A largely helical surface that mixes leucines with small hydroxyl groups and charged side chains poses an awkward chemical problem. A binder has to cover the greasy parts while offering a partner to each polar group it takes away from water. Here that surface belongs to a retrotransposon gag domain-containing protein from Austropuccinia psidii MF-1, and the binder is a nanobody. Nothing described here has been made or assayed, so every structure and binding effect is a prediction.

The target sequence, possibly a single domain of the protein: MKAPECLDGTQPFKVRNFIQSCQLIFHNDPEKFSQDRNKVLYATSFLIDRTAKWIEPYLSNLTNQDPNYLLNSWKLFQSQLSTSFGDPNEVRKAEEELDSLRMEEGGHVSLYISFFRSLVS

The starting nanobody: QVQLQESGGGLVQPGGSLRLSCAASGDIRSNLLSGWYRQSPGKQRELVATILFDGKIRHVYSVKGRFTISRENAKNAWYLQMNSLKPEDTGVYYCHALDEKNRNSWGQGTQVTVSS

This is the structural model for those sequences.
């Protein structure tokens, strides 16, 4: 199993691949990653430089049990990572594809094609 | 739930060194996180350094290059080597463990004072 590449926050196009790599690892060890906190702590171990500095304040409050706290939600973590360090053009392109698919009759076929394109690595 | 005991604190001049030790009462290999925090007067407790369950080490930027966390699994212990100490490093240092069930354990704290 290949570990995720470390993420320094200087190459926004790498954020999506980082998240996908983490998710593959979580899938292959569901007992270790049964709780979102374990997922998020694992991912933070690969954050360096700018992304490490970004996560430091959250790591100082490990006793916070609020489900909306960043370290307690994998969904929130990947959203905030993408917003803070991701490629804004990829977010805009994904929104444009969703809007286009909602305007088409039979959009289920179009979503299927987009799904395959997004999973190719 | 493990019990944690710090040692190695004290008074040191700026530029000096100290080595903190954390002894755990049980096996530390299954910990999600083993680490060091500090609390300066009038401030909240803050992270200093951690070792995660996959063995990766992290130091916060304010201590990077000066402090080194390390772990001895066979002794159920981890350490903080503190070099080039500055007055702003003054505070109470706590060792911390987060176990596989996400339970927190804290030591009692050891005072580190950096002054001339």
């Amino acid at each position: 199993m290949k570990a995720p590449e470390c993420l320094d926050g200087t190459q926004p196009f790498k954020v999506r691949n980082f998240i996908q790599s983490c998710q593959l690892i979580f899938h292959n060890d569901p007992e270790k990653f049964s709780q979102d906190r374990n997922k998020v702590l694992y991912a933070t171990s690969f954050l360096i430089d700018r992304t490490a500095k970004w996560i430091e304040p959250y790591l100082s409050n490990l006793t916070n049990q609020d489900p909306n706290y960043l370290l307690n939600s994998w969904k929130l973590f990947q959203s905030q990572l993408s917003t803070s360090f991701g490629d804004p053009n990829e977010v805009r392109k994904a929104e444009e594809e969703l809007d286009s698919l909602r305007m088409e009759e039979g959009g289920h076929v179009s979503l299927y094609i987009s799904f395959f394109r997004s999973l190719v690595s | 739930q493990v019990q944690l005991q710090e040692s190695g604190g004290g008074l040191v001049q700026p530029g000096g060194s100290l080595r903190l030790s954390c002894a755990a009462s049980g096996d530390i290999r299954s910990n999600l996180l083993s680490g060091w925090y500090r609390q300066s007067p009038g401030k909240q407790r803050e992270l200093v350094a951690t070792i995660l369950f996959d063995g990766k080490i992290r130091h916060v930027y304010s201590v990077k290059g000066r402090f080194t966390i390390s772990r001895e699994n066979a002794k159920n212990a981890w350490y903080l080597q503190m070099n080039s100490l500055k007055p702003e490093d003054t505070g109470v240092y706590y060792c911390h463990a987060l176990d596989e069930k996400n339970r927190n354990s804290w030591g009692q704290g050891t005072q580190v004072t950096v002054s001339s």

Numbering is sequential along each chain and follows no antibody scheme. At the outset, the binder's CDR2 lies against target S45 and its neighbors, CDR1 and CDR3 meet target N38, and framework residues reach target E56, L59 and S60. Each mutant is built from, and compared with, the best design so far, the incumbent. Mutated positions always belong to the binder.

The first mutant, N to Y at position 104, underperforms in silico. The asparagine, in CDR3, rests against target T63. With tyrosine there is no reliable model of the complex, so we can only suspect that the ring is hard to accommodate.

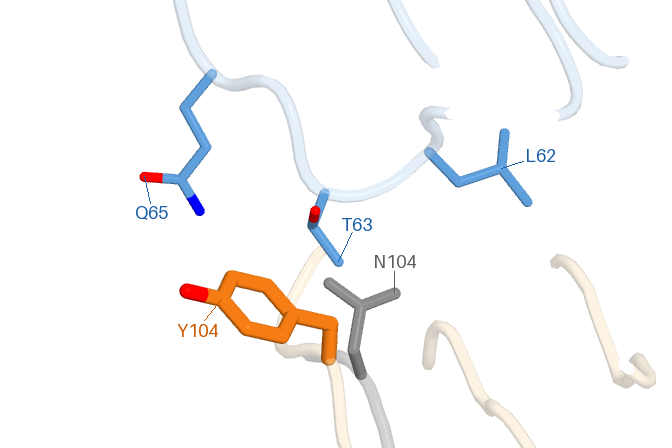
N to Y at position 104 near target L62, T63 and Q65, with the old side chain gray, the new one orange and target residues blue. The close-ups each come from a single predicted structure, whose polar contacts are dashed; the discussion ignores those that don't recur across predictions.

Changing L to F at position 98, also in CDR3, is predicted to weaken binding. The leucine only grazes target R37 and L41. A larger side chain might seem able to close that gap, but the phenylalanine mutant has no dependable placement on the target.

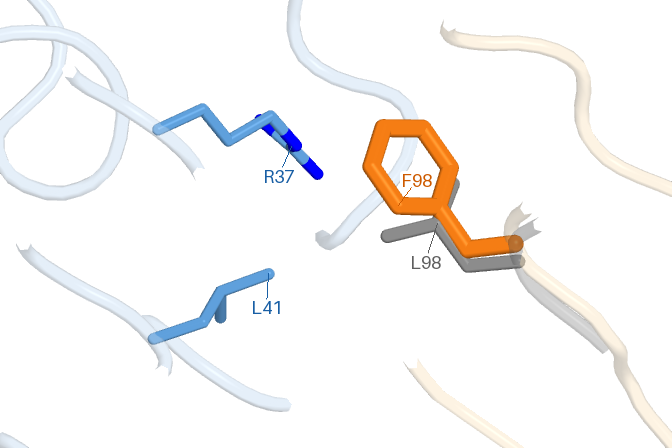
L to F at position 98, beside target R37 and L41.

A CDR2 double mutant, D to L at position 54 and R to S at position 58, underperforms in silico. D54 makes only glancing contact with target Y42, S45 and F46, whereas R58 hydrogen-bonds to the backbone of target T44 and L47 and leans on L59. Serine is probably too short to reach those partners, but with two mutations and an uncertain binding mode, the cause stays open.

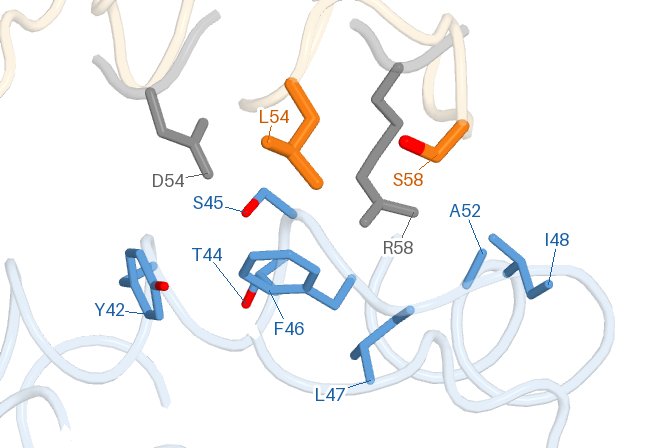
D to L at position 54 and R to S at position 58, with target Y42, T44, S45 and L47.

With N to F at position 104, binding is predicted to weaken. As with tyrosine, replacing the asparagine against target T63 leaves no trustworthy complex. This suggests that the trouble lies in the ring the two share, rather than in tyrosine's hydroxyl.

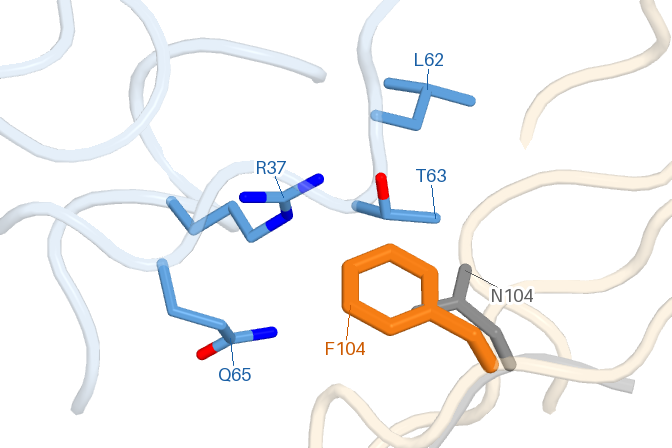
N to F at position 104, near target R37, L62, T63 and Q65.

Pairing L to F at position 52 with K to N at position 56 outperforms the incumbent in silico by a wide margin. L52 touches only target S45, while F52 spreads across L41, T44 and S45. K56 lies against target S45 and F46, while N56 hydrogen-bonds to both the side chain and backbone of S45. Elsewhere, binder L32 gains contact with target L41 and binder R58 with target A52, though binder H96 leaves target L62. Broader packing and better polar pairing may both contribute, but this mutant cannot separate them. It becomes the incumbent.

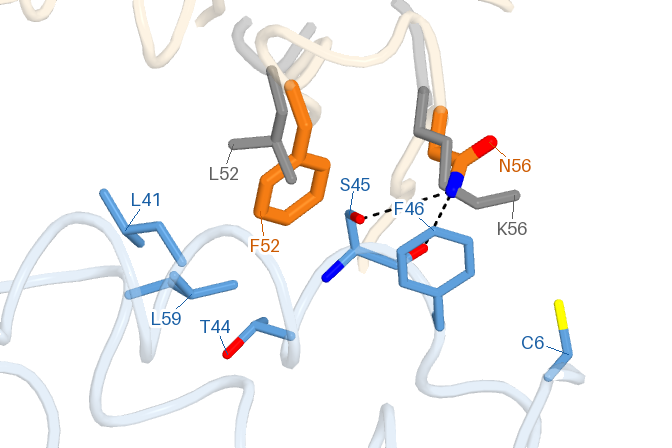
L to F at position 52 and K to N at position 56, with target L41, T44, S45 and F46.

Substituting N to D at position 56 is predicted to weaken binding sharply. The hydrogen bonds to target S45 give way to no credible bound arrangement. Aspartate has almost the shape of asparagine, but it carries a negative charge and lacks the amide's hydrogen-bond donor, and either difference could be responsible.

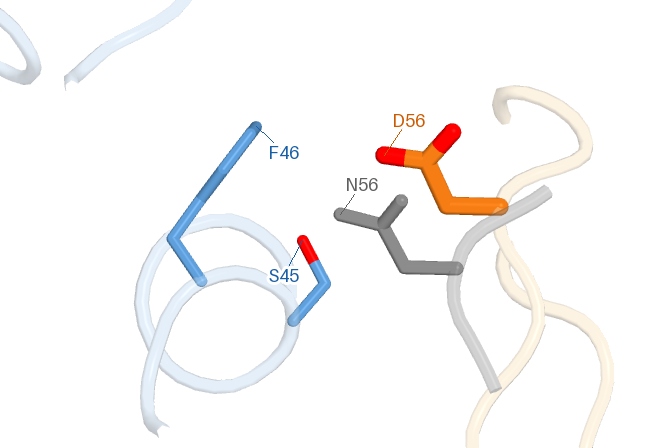
N to D at position 56, beside target S45 and F46.

The mutation N to R at position 56 leaves predicted binding about unchanged. Arginine keeps a hydrogen bond to the backbone of target S45, gives up the one to its side chain, and adds packing on F46. Since both residues can donate hydrogen bonds, that backbone link may matter more than length. The incumbent keeps N56.

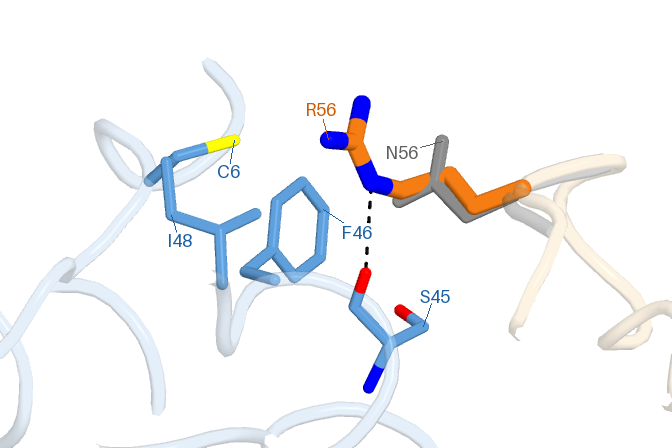
N to R at position 56, with target C6, S45, F46 and I48.

Together, F to W at position 53 and N to E at position 104 underperform in silico. F53, in CDR2, contacts target K32, F33 and Y42, and tryptophan retains only F33 and Y42. Glutamate settles against target L62 and T63, which N104 merely brushes in this incumbent, and binder L32 loses target L41. The cost could come from either mutation.

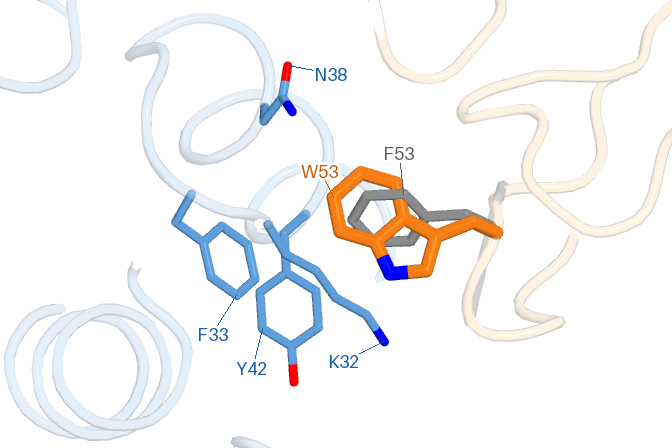
F to W at position 53, near target K32, F33, N38 and Y42.

A mutant with F to V at position 52 underperforms badly in silico. Valine reaches target S45 but neither L41 nor T44, and binder D54 loses the hydrogen bond it makes to S45 in the incumbent. New contacts from binder N56 to target F46 and binder H96 to target L62 do not compensate. This single mutation points to the value of the ring's reach.

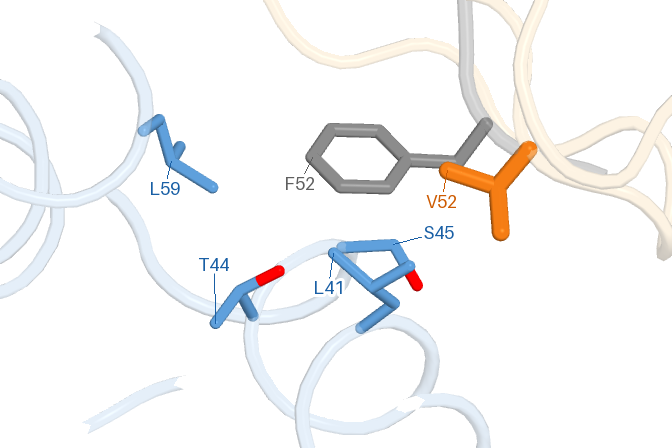
F to V at position 52, with target L41, T44, S45 and L59.

Combining N to F at position 31 with N to K at position 56 is predicted to weaken binding greatly. Position 31, in CDR1, has no lasting target contact with either residue. Lysine lies on target S45 and F46 as arginine does, but makes no hydrogen bond to S45. That loss is the likelier explanation, although an indirect effect of F31 cannot be excluded.

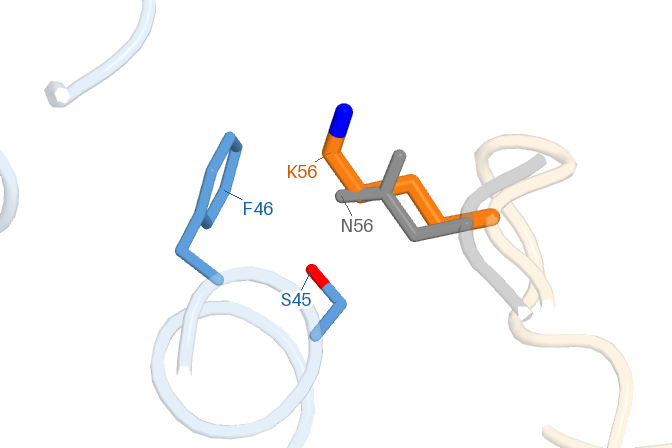
N to K at position 56, beside target S45 and F46.

Next, L to H at position 98 underperforms in silico. Histidine packs against target R37 and L41, which leucine hardly reaches. Binder E100 gains a salt bridge to target K32 and a backbone hydrogen bond to N38, and binder Y37 meets target L62. Meanwhile binder L32 loses target L41, and binder N102 stops packing on target R37. The contacts do not clearly explain the result, a reminder that new interactions need not mean improvement.

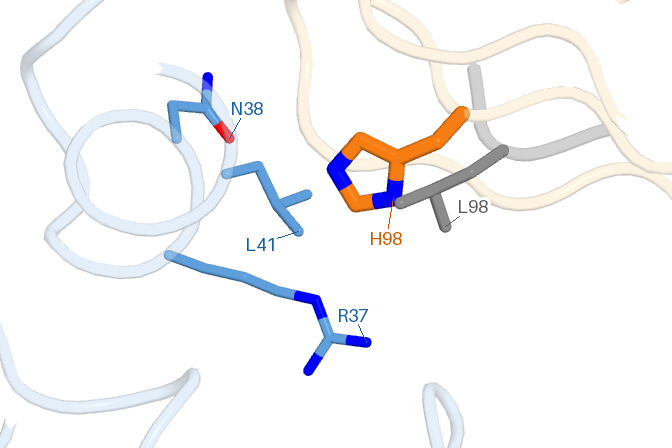
L to H at position 98, with target R37, N38 and L41.

For N to D at position 56 plus R to L at position 58, the prediction is much weaker binding. No convincing complex emerges. Leucine's side chain cannot reproduce the hydrogen bonds of R58 to the backbone of target T44 and L47, but D56 alone already gives a large loss, so we learn little about position 58.

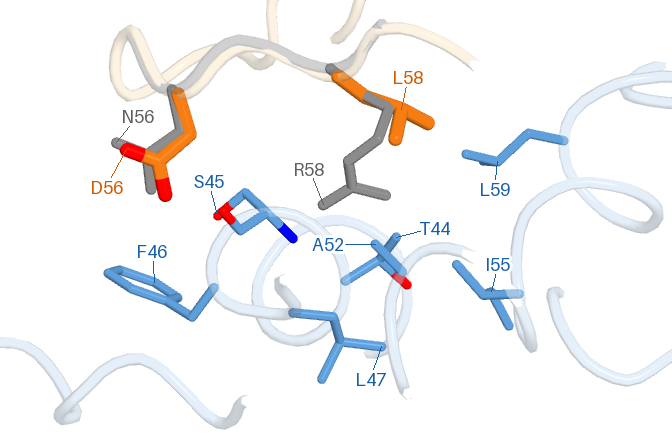
N to D at position 56 and R to L at position 58, laid onto the incumbent's pose near target T44, S45 and L47.

Making the mutation F to N at position 52 is predicted to weaken binding severely. Asparagine hydrogen-bonds to target S45 but leaves L41 and T44 uncovered. Binder D54 switches its hydrogen bond from target S45 to Y42, and binder L32 and L33 lose target L41 and L62, respectively, despite some packing gained elsewhere. As with valine, a small residue seems unable to replace the ring, even when it offers a hydrogen bond.

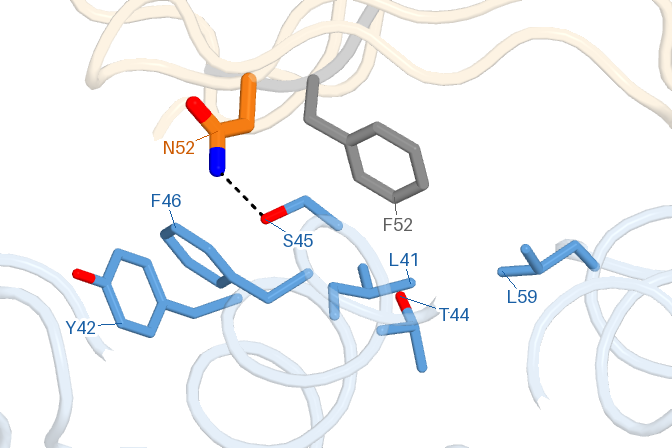
F to N at position 52, with target L41, Y42, T44 and S45.

The pair D to Y at position 54 and R to I at position 58 underperforms in silico. Tyrosine trades the hydrogen bond to target S45 for packing on K32 and Y42. Isoleucine only skims target T44 and L59, forfeiting arginine's bonds to the target backbone. Both mutations remove polar links, so either may account for the decline.

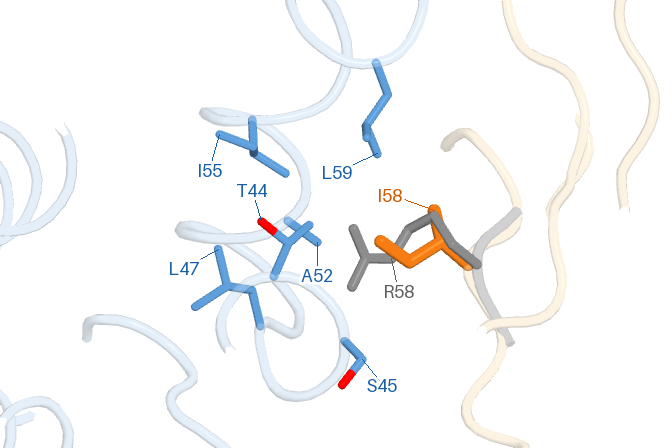
R to I at position 58, near target T44, L47, A52 and L59.

With F to I at position 53, the mutant outperforms the incumbent in silico. The ring lies against target K32, F33 and Y42, whereas isoleucine makes no persistent target contact. Contacts alone cannot explain this gain; perhaps the smaller residue lets CDR2 sit more comfortably. I53 is carried forward alongside F52 and N56.

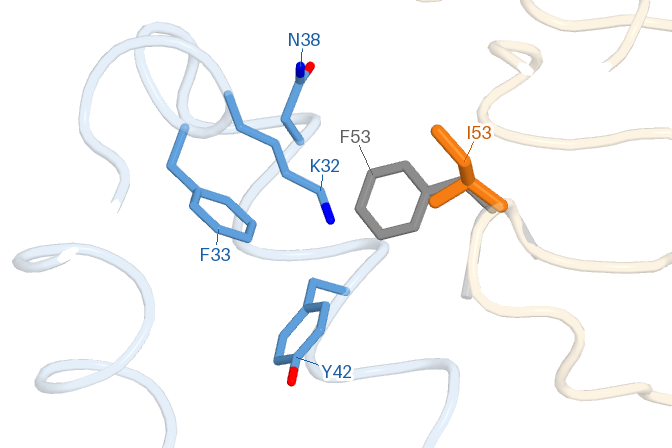
F to I at position 53, near target K32, F33, N38 and Y42.

Changing R to Q at position 58 is predicted to strengthen binding. Glutamine preserves the hydrogen bonds to the backbone of target T44 and L47 while dropping the contact with A52. A shorter, neutral side chain plausibly makes those bonds at a lower cost in lost flexibility and shed water. Q58 joins the incumbent.

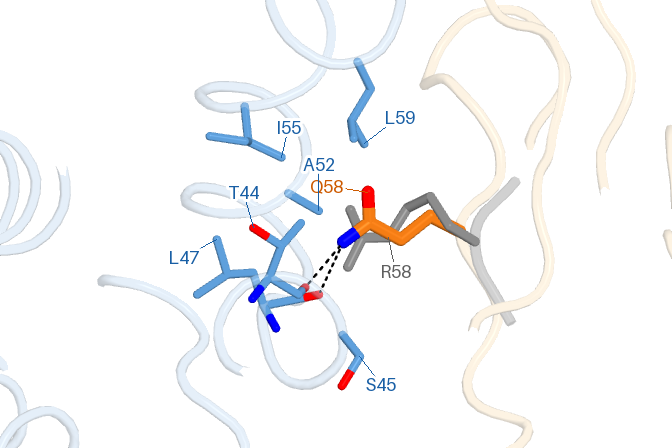
R to Q at position 58, with target T44, S45, L47 and A52.

This design, with F52, I53, N56 and Q58, is the best overall. It far outperforms the starting nanobody in silico, and its interface is modelled with confidence.

Its sequence: QVQLQESGGGLVQPGGSLRLSCAASGDIRSNLLSGWYRQSPGKQRELVATIFIDGNIQHVYSVKGRFTISRENAKNAWYLQMNSLKPEDTGVYYCHALDEKNRNSWGQGTQVTVSS

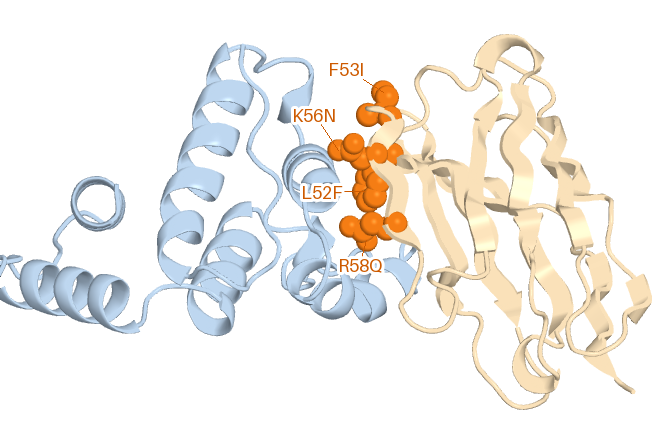
The final complex, with the target pale blue, the binder pale orange and side chains that differ from the start as orange spheres.

What the predictions favor against this target is a CDR2 fitted closely to the stretch from target L41 to L47. Binder position 52 wants a broad hydrophobic side chain, here phenylalanine, spanning target L41, T44 and S45. Position 56 wants a residue that bonds to the backbone of target S45, as asparagine and arginine do, with D54 bonding to the same serine. Position 58 favors glutamine's neutral amide, directed at the backbone of target T44 and L47, and position 53 prefers isoleucine to phenylalanine.

The supporting contacts come from positions that were not varied. Binder L32 and L33 cover target L41, binder Y37 and L47 meet target L59 and S60, and binder V60 and Y61 meet target E56. Binder K64 forms a salt bridge with target D49, and binder N102 hydrogen-bonds to target Q35 and N38. The predictions argue against small residues at binder position 52, aspartate at 56 and rings at 98 or 104, and, less certainly, against trading the polar links at 54 and 58 for hydrophobic packing.